# Minibinder designs against a DsrE family protein

The target is a DsrE family protein from the Terrabacteria group.

Target sequence: MAVITVKVSGAPYGSEAFYNTMRFVLAALSEGHEVNVFLLGDAVAAARKGQETPEFPGLLEGAMPNAEELLKSAIRMGARVKACGVCCKQRAITQEDMVEGCSIGSMKDLANWIVYSDKSVDF

Starting binder sequence: GKIKTVKRKSLKEAKKFIKKYFKKHFKKSDRFAQFFLRILLNYAEEVANGGDPDFIKLLRRALKKIKKRDKKLRKKFKNIKASKNYPEITVED

Predicted starting complex, target first:
Amino acid sequence: MAVITVKVSGAPYGSEAFYNTMRFVLAALSEGHEVNVFLLGDAVAAARKGQETPEFPGLLEGAMPNAEELLKSAIRMGARVKACGVCCKQRAITQEDMVEGCSIGSMKDLANWIVYSDKSVDF
Amino acid sequence: GKIKTVKRKSLKEAKKFIKKYFKKHFKKSDRFAQFFLRILLNYAEEVANGGDPDFIKLLRRALKKIKKRDKKLRKKFKNIKASKNYPEITVED
């Protein structure tokens, strides 16, 4: 069983970085790999509960999927998710604000995840 | 061992059976089995709640890939599929 640690720092909306990260995460999970997802910087906002996005016809028209729903899908497929505590504080995000299955983490947690993973990927 | 196909009327009963079966046959320290259990419980929930069929398909794919890599999981969990209102799980007793 492979363990993959994925770091993402880009904002959940306004660019494709988070979307492409979650496409990779979901693909890896669907192949039966363990995936650790560490949210840094602006990416921590993806973990907020209650994100409402406009209904769009599809990605071909530039619509970004709901980041909360992408993260929830990964969690339900078995991903472990942590959000940088300092980054969350800087953005007024508390554990209570986050989706179930996402917890506050530290740079020490990230370092340990990377050291004990088979591969790490940065988005 | 015996082969048993499990269909439960409620999500609560299905999850209770799955958790009890894992407690009986797998150690809590078995990371691979616990990973499979976590996904299986979510699969059961999605099926029972009529979730997105494509997402249910992805969950089932993940379960099959994990099971393929573990001889004990293959032996204990013969088949995992969805019916309209609940999961059907075939296990060795």

All structures and outcomes here are computed rather than measured, with each effect judged by comparing how predicted interfaces score.

## Design 1: positions 35 and 65

The starting binder, the first baseline, takes two swaps: F to W at position 35 and K to H at position 65. Binder F35 rests against target M1, H33, E34 and G78, while K65 forms a salt bridge with target E31.

Predicted binding is weaker, and both swaps are dropped. No reliable pose emerges. Crowding by tryptophan or loss of the lysine's charge could be responsible.

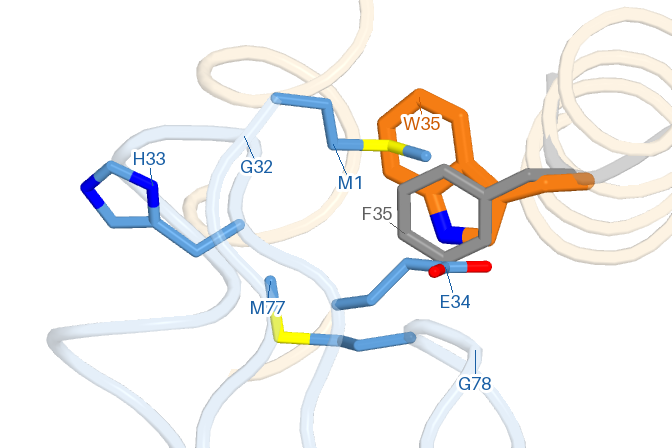
F to W at position 35, overlaid on the earlier pose near target M1, H33, E34 and G78, with the old side chain gray, the new one orange and target residues blue. In every panel, a dashed line is a polar contact in that particular model; the text goes by what most predictions agree on, which may be fewer bonds.

## Design 2: positions 45 and 46

The swaps are E to D at position 45 and E to A at position 46. Both glutamates form salt bridges with target R76, and E46 also packs against it.

This design is predicted to bind far worse, so the baseline stays. Its placement is uncertain. Shortening one acid and removing the other probably leaves R76 poorly paired.

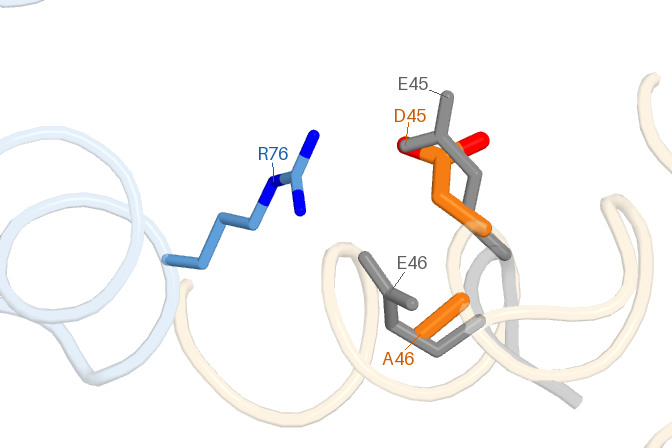
E to D at position 45 and E to A at position 46, beside target R76.

## Design 3: position 62

The swap is A to E at position 62, in the binder's third helix. The alanine only grazes target L29, S30, G32 and M77.

Predicted binding is essentially unchanged, and the swap is not kept. The binder adopts a different pose, in which E62 has no consistent contact. A charge may be hard to accommodate in the alanine's former spot.

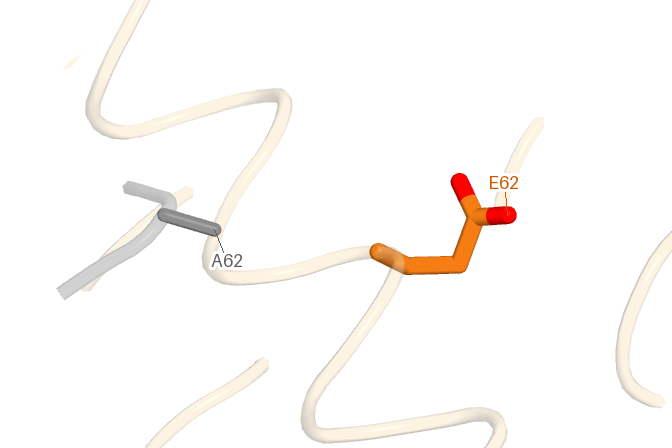
A to E at position 62, with the old binder overlaid on the new pose and no target residue near enough to draw.

## Design 4: position 62

The same lightly contacting alanine is replaced, this time A to Q at position 62.

Predicted binding is much stronger, and this becomes the baseline. Q62 packs against target L29 and M77 and hydrogen bonds to both backbones. Elsewhere, binder F35 trades target M1 for L29, N42 gains a hydrogen bond to target R76, and R61 loses its contacts with target S30 and E31. Glutamine resembles glutamate in size, but its neutral amide can donate hydrogen bonds to backbone carbonyls, which likely explains the difference.

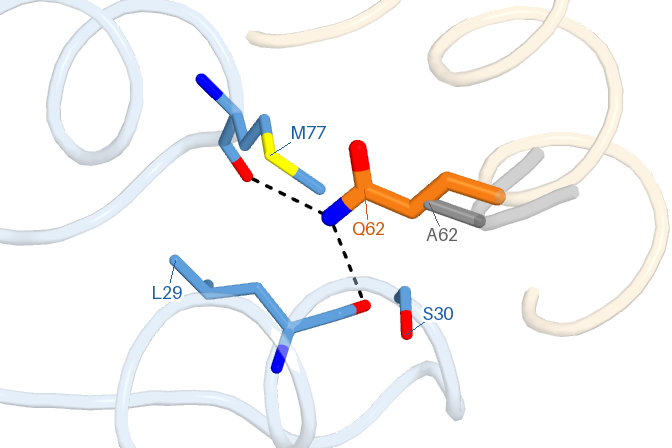
A to Q at position 62, with target L29, S30 and M77.

## Design 5: position 45

The swap is E to N at position 45, where the glutamate pairs with target R76.

The result is inferior by the score and is set aside. N45 makes no lasting contact, and binder N42 loses two hydrogen bonds to R76. The glutamate's charge and reach probably help hold the arginine where N42 can engage it.

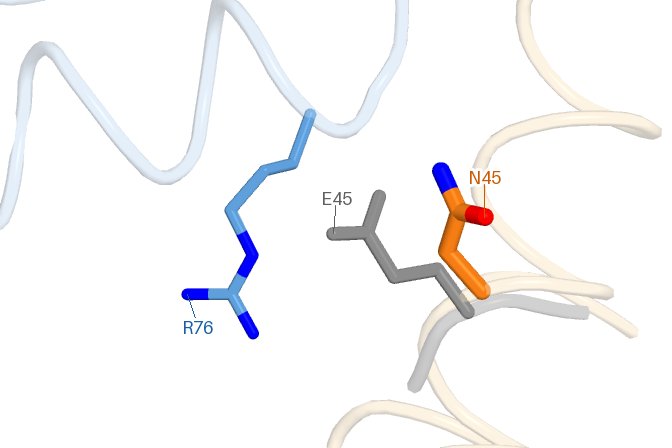
E to N at position 45, beside target R76.

## Design 6: positions 32 and 59

This design combines F to P at position 32 with L to M at position 59. Binder F32 lies against target M1, and L59 against target M77.

It is predicted to bind better, and both swaps carry forward. P32 still meets M1, M59 only brushes target R76, and binder F35 regains contact with M1. These contacts do not clearly explain the gain, and neither swap can be credited alone.

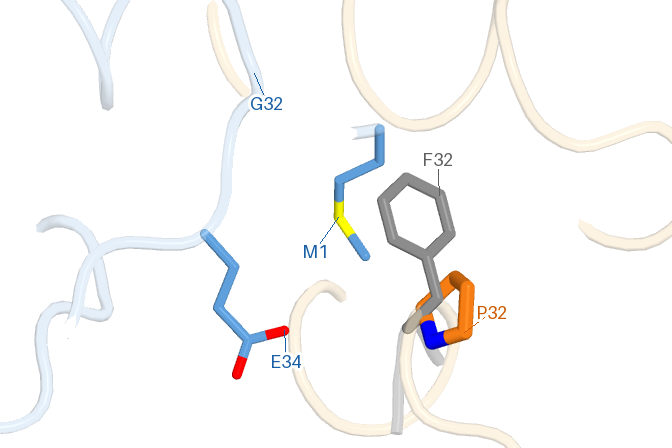
F to P at position 32, with target M1, G32 and E34.

## Design 7: position 39

The swap is I to V at position 39, in the binder's second helix, where isoleucine packs against target M77.

By the score the two are about level, so isoleucine stays. V39 makes only glancing contact with target M77 and G78. Binder R38 picks up packing against G78, while N42 loses a hydrogen bond to target R76. The site appears to tolerate a slightly smaller branched side chain.

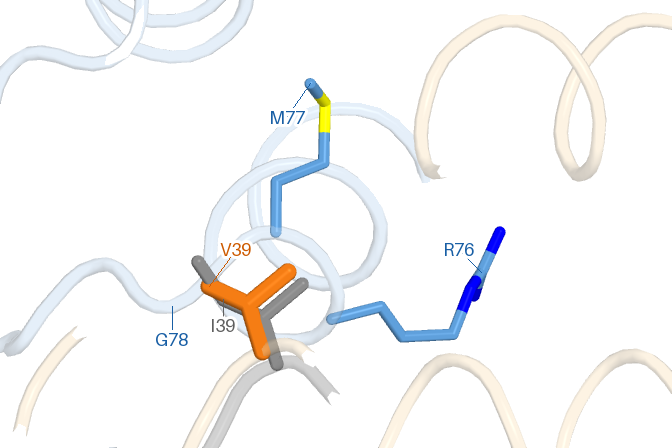
I to V at position 39, with target R76, M77 and G78.

## Design 8: positions 45 and 58

Here E to N at position 45 joins L to F at position 58. Binder E45 packs and pairs with target R76, and L58 touches target M77.

Predicted binding is far weaker, and neither swap stays. No dependable pose is found. N45 was already unfavorable alone on an earlier baseline, and the larger ring may add crowding near M77.

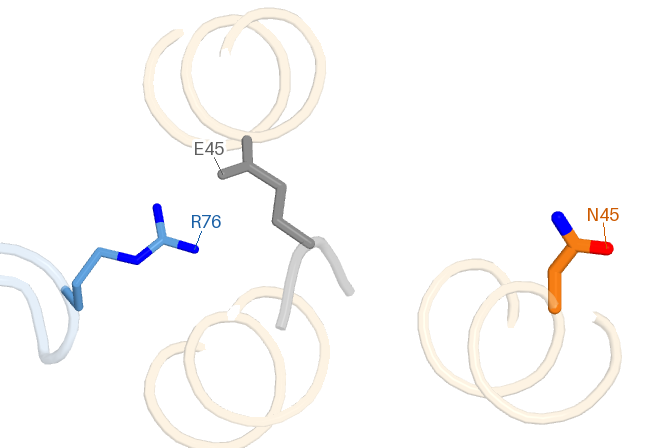
E to N at position 45, overlaid on the earlier pose beside target R76.

## Design 9: positions 39 and 69

The swaps are I to L at position 39 and R to I at position 69. Binder I39 contacts target M77, and R69 hydrogen bonds to the backbone of target E31.

The pair is far inferior by the score and is discarded. L39 still meets M77, and I69 lies against target M1. Binder N42 gains a hydrogen bond to the target I75 backbone but loses two to R76, and the E45 salt bridge disappears. Disturbance around R76 is a plausible cause, though it cannot be assigned to either swap.

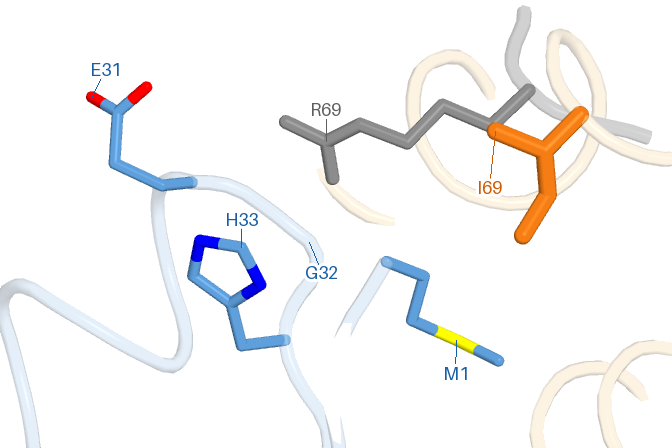
R to I at position 69, with target M1, E31, G32 and H33.

## Design 10: positions 69 and 70

This design makes R to N at position 69 and D to N at position 70. Binder R69 bonds to the target E31 backbone, while D70, in a loop, has no regular target contact.

Predicted binding is stronger, making this the baseline. N69 packs against target M1, and N70 stays off the interface. The R69 hydrogen bond seems dispensable, but the reason for the gain is unclear: I69 also reached M1, and neither asparagine is tested alone.

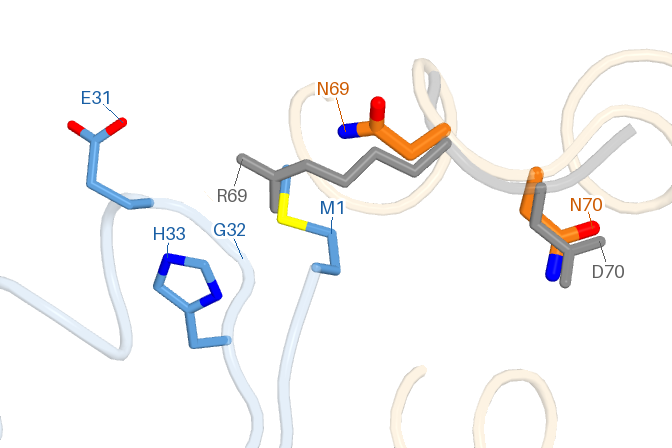
R to N at position 69 and D to N at position 70, with target M1, E31, G32 and H33.

## Design 11: position 65

The swap is K to N at position 65. The lysine lies along target E31 and forms a salt bridge with it.

The variant is predicted to bind worse, so lysine remains. N65 still touches E31 and hydrogen bonds to the target S30 backbone. Packing shifts elsewhere, with binder F35 leaving target L29 and E46 no longer resting on target R76. The new hydrogen bond apparently cannot replace the charge pair.

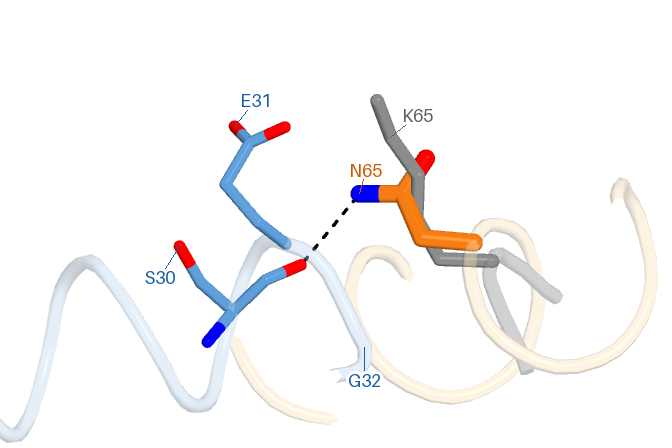
K to N at position 65, with target S30, E31 and G32.

## Design 12: position 42

The swap is N to M at position 42. The asparagine packs against target R76 and hydrogen bonds to both its backbone and its side chain.

Predicted binding becomes much weaker, and the baseline holds. M42 touches target R76 and G78, but its hydrogen bonds are gone, and binder F35 and E46 lose packing. Methionine's nonpolar side chain probably cannot stand in for the amide.

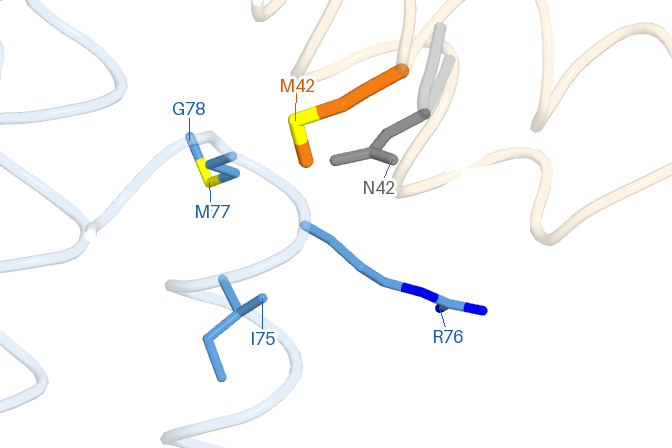
N to M at position 42, with target I75, R76, M77 and G78.

## Design 13: positions 39 and 46

The swaps are I to F at position 39 and E to R at position 46. Binder I39 sits against target M77 and G78, and E46 packs and pairs with target R76.

By the score this design is far inferior, and it is dropped. Its pose is unresolved. Charge repulsion near R76, crowding by the ring, or both could be responsible.

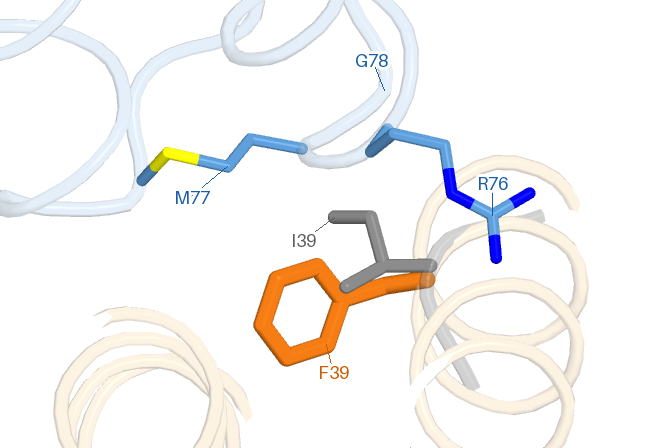
I to F at position 39, overlaid on the earlier pose with target R76, M77 and G78.

## Design 14: positions 35 and 37

This design pairs F to R at position 35 with L to M at position 37. Binder F35 covers target L29, H33, E34 and G78, while L37 has no stable target contact.

It is predicted to bind much worse, and both swaps are left behind. No convincing pose appears. Replacing a well-packed ring with a charged chain is the likelier cause, although it is not isolated.

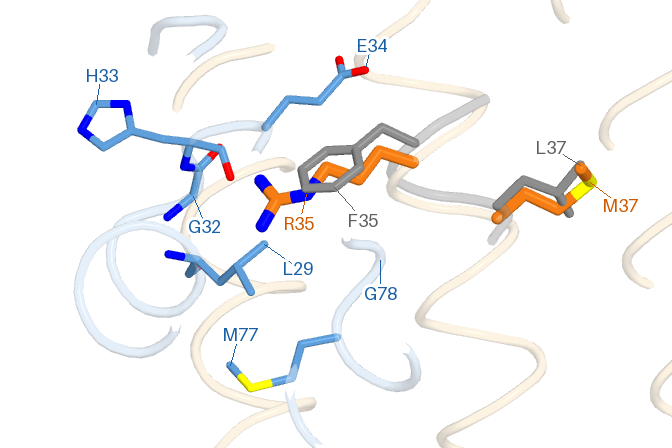
F to R at position 35 and L to M at position 37, overlaid on the earlier pose near target L29, H33, E34 and G78.

## Design 15: position 46

Now E to R at position 46 is made alone, replacing a salt bridge partner of target R76.

Predicted binding is far weaker, so glutamate stays. The binder again has no trustworthy placement, probably because attraction to R76 turns into repulsion. This swap could account for design 13 by itself, leaving the effect of F39 unknown.

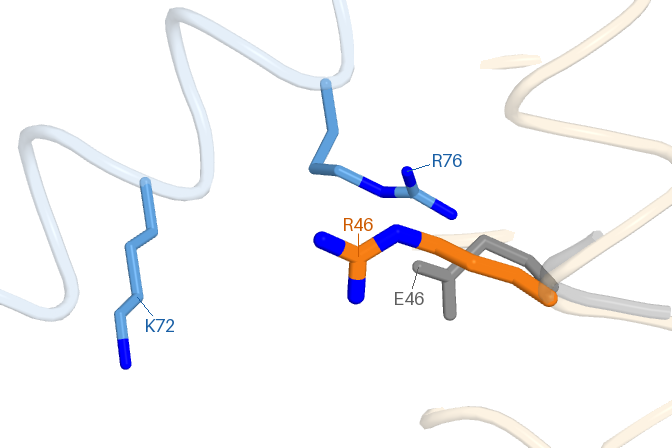
E to R at position 46, overlaid on the earlier pose with target K72 and R76.

## Design 16: position 42

The swap is N to R at position 42, replacing the asparagine that hydrogen bonds to target R76.

The outcome is far inferior by the score, and the baseline stands. R42 bonds to the target I75 backbone instead, while binder F35, I39 and E46 lose packing against target L29, M77 and R76, respectively. Along with the methionine result, this suggests that long side chains cannot reproduce the compact amide's fit.

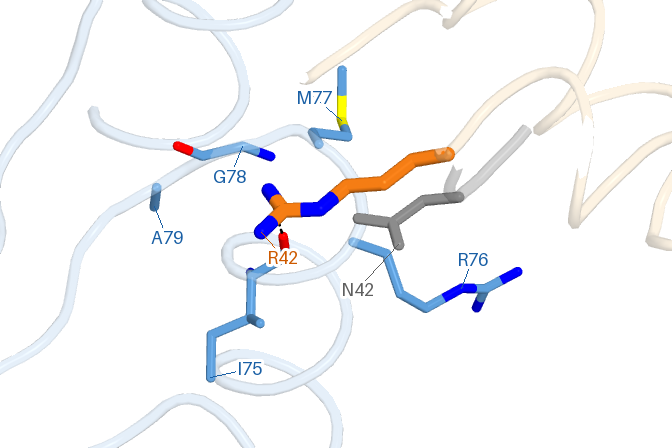
N to R at position 42, with target I75, R76, M77, G78 and A79.

## What the predictions favor

The best overall is design 10, which carries P32, M59, Q62, N69 and N70. It is predicted to bind far better than the starting binder, with a confidently modelled interface.

Final binder sequence: GKIKTVKRKSLKEAKKFIKKYFKKHFKKSDRPAQFFLRILLNYAEEVANGGDPDFIKLMRRQLKKIKKNNKKLRKKFKNIKASKNYPEITVED

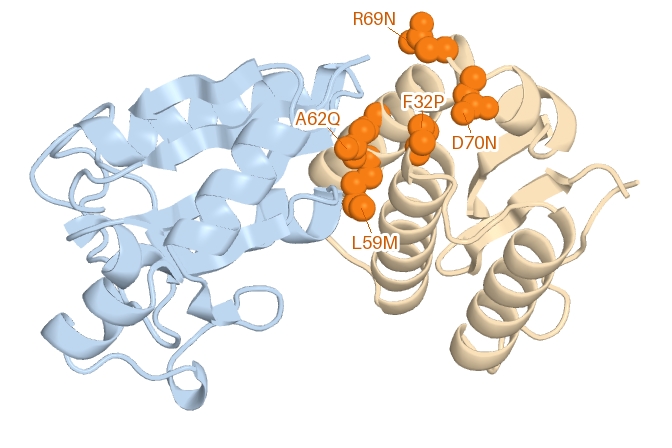
The final complex, with the target pale blue, the binder pale orange and side chains that differ from the start as orange spheres.

The predictions favor surrounding target R76 with a compact amide at binder position 42 and glutamates at 45 and 46. Beside it, target M77 suits hydrophobic packing from binder I39, F55 and L58, with valine tolerated at 39. Glutamine at binder position 62 gives the clearest single gain, apparently by bridging the target L29 and M77 backbones.

Across target residues 29 to 34, the favored binder keeps F35 for packing, K65 opposite target E31 and R31 opposite target E34, though position 31 is never varied and 35 only in paired swaps.

The predictions argue against long side chains at binder position 42, a positive charge at 46, and trading the salt bridges at 45 or 65 for a short neutral amide.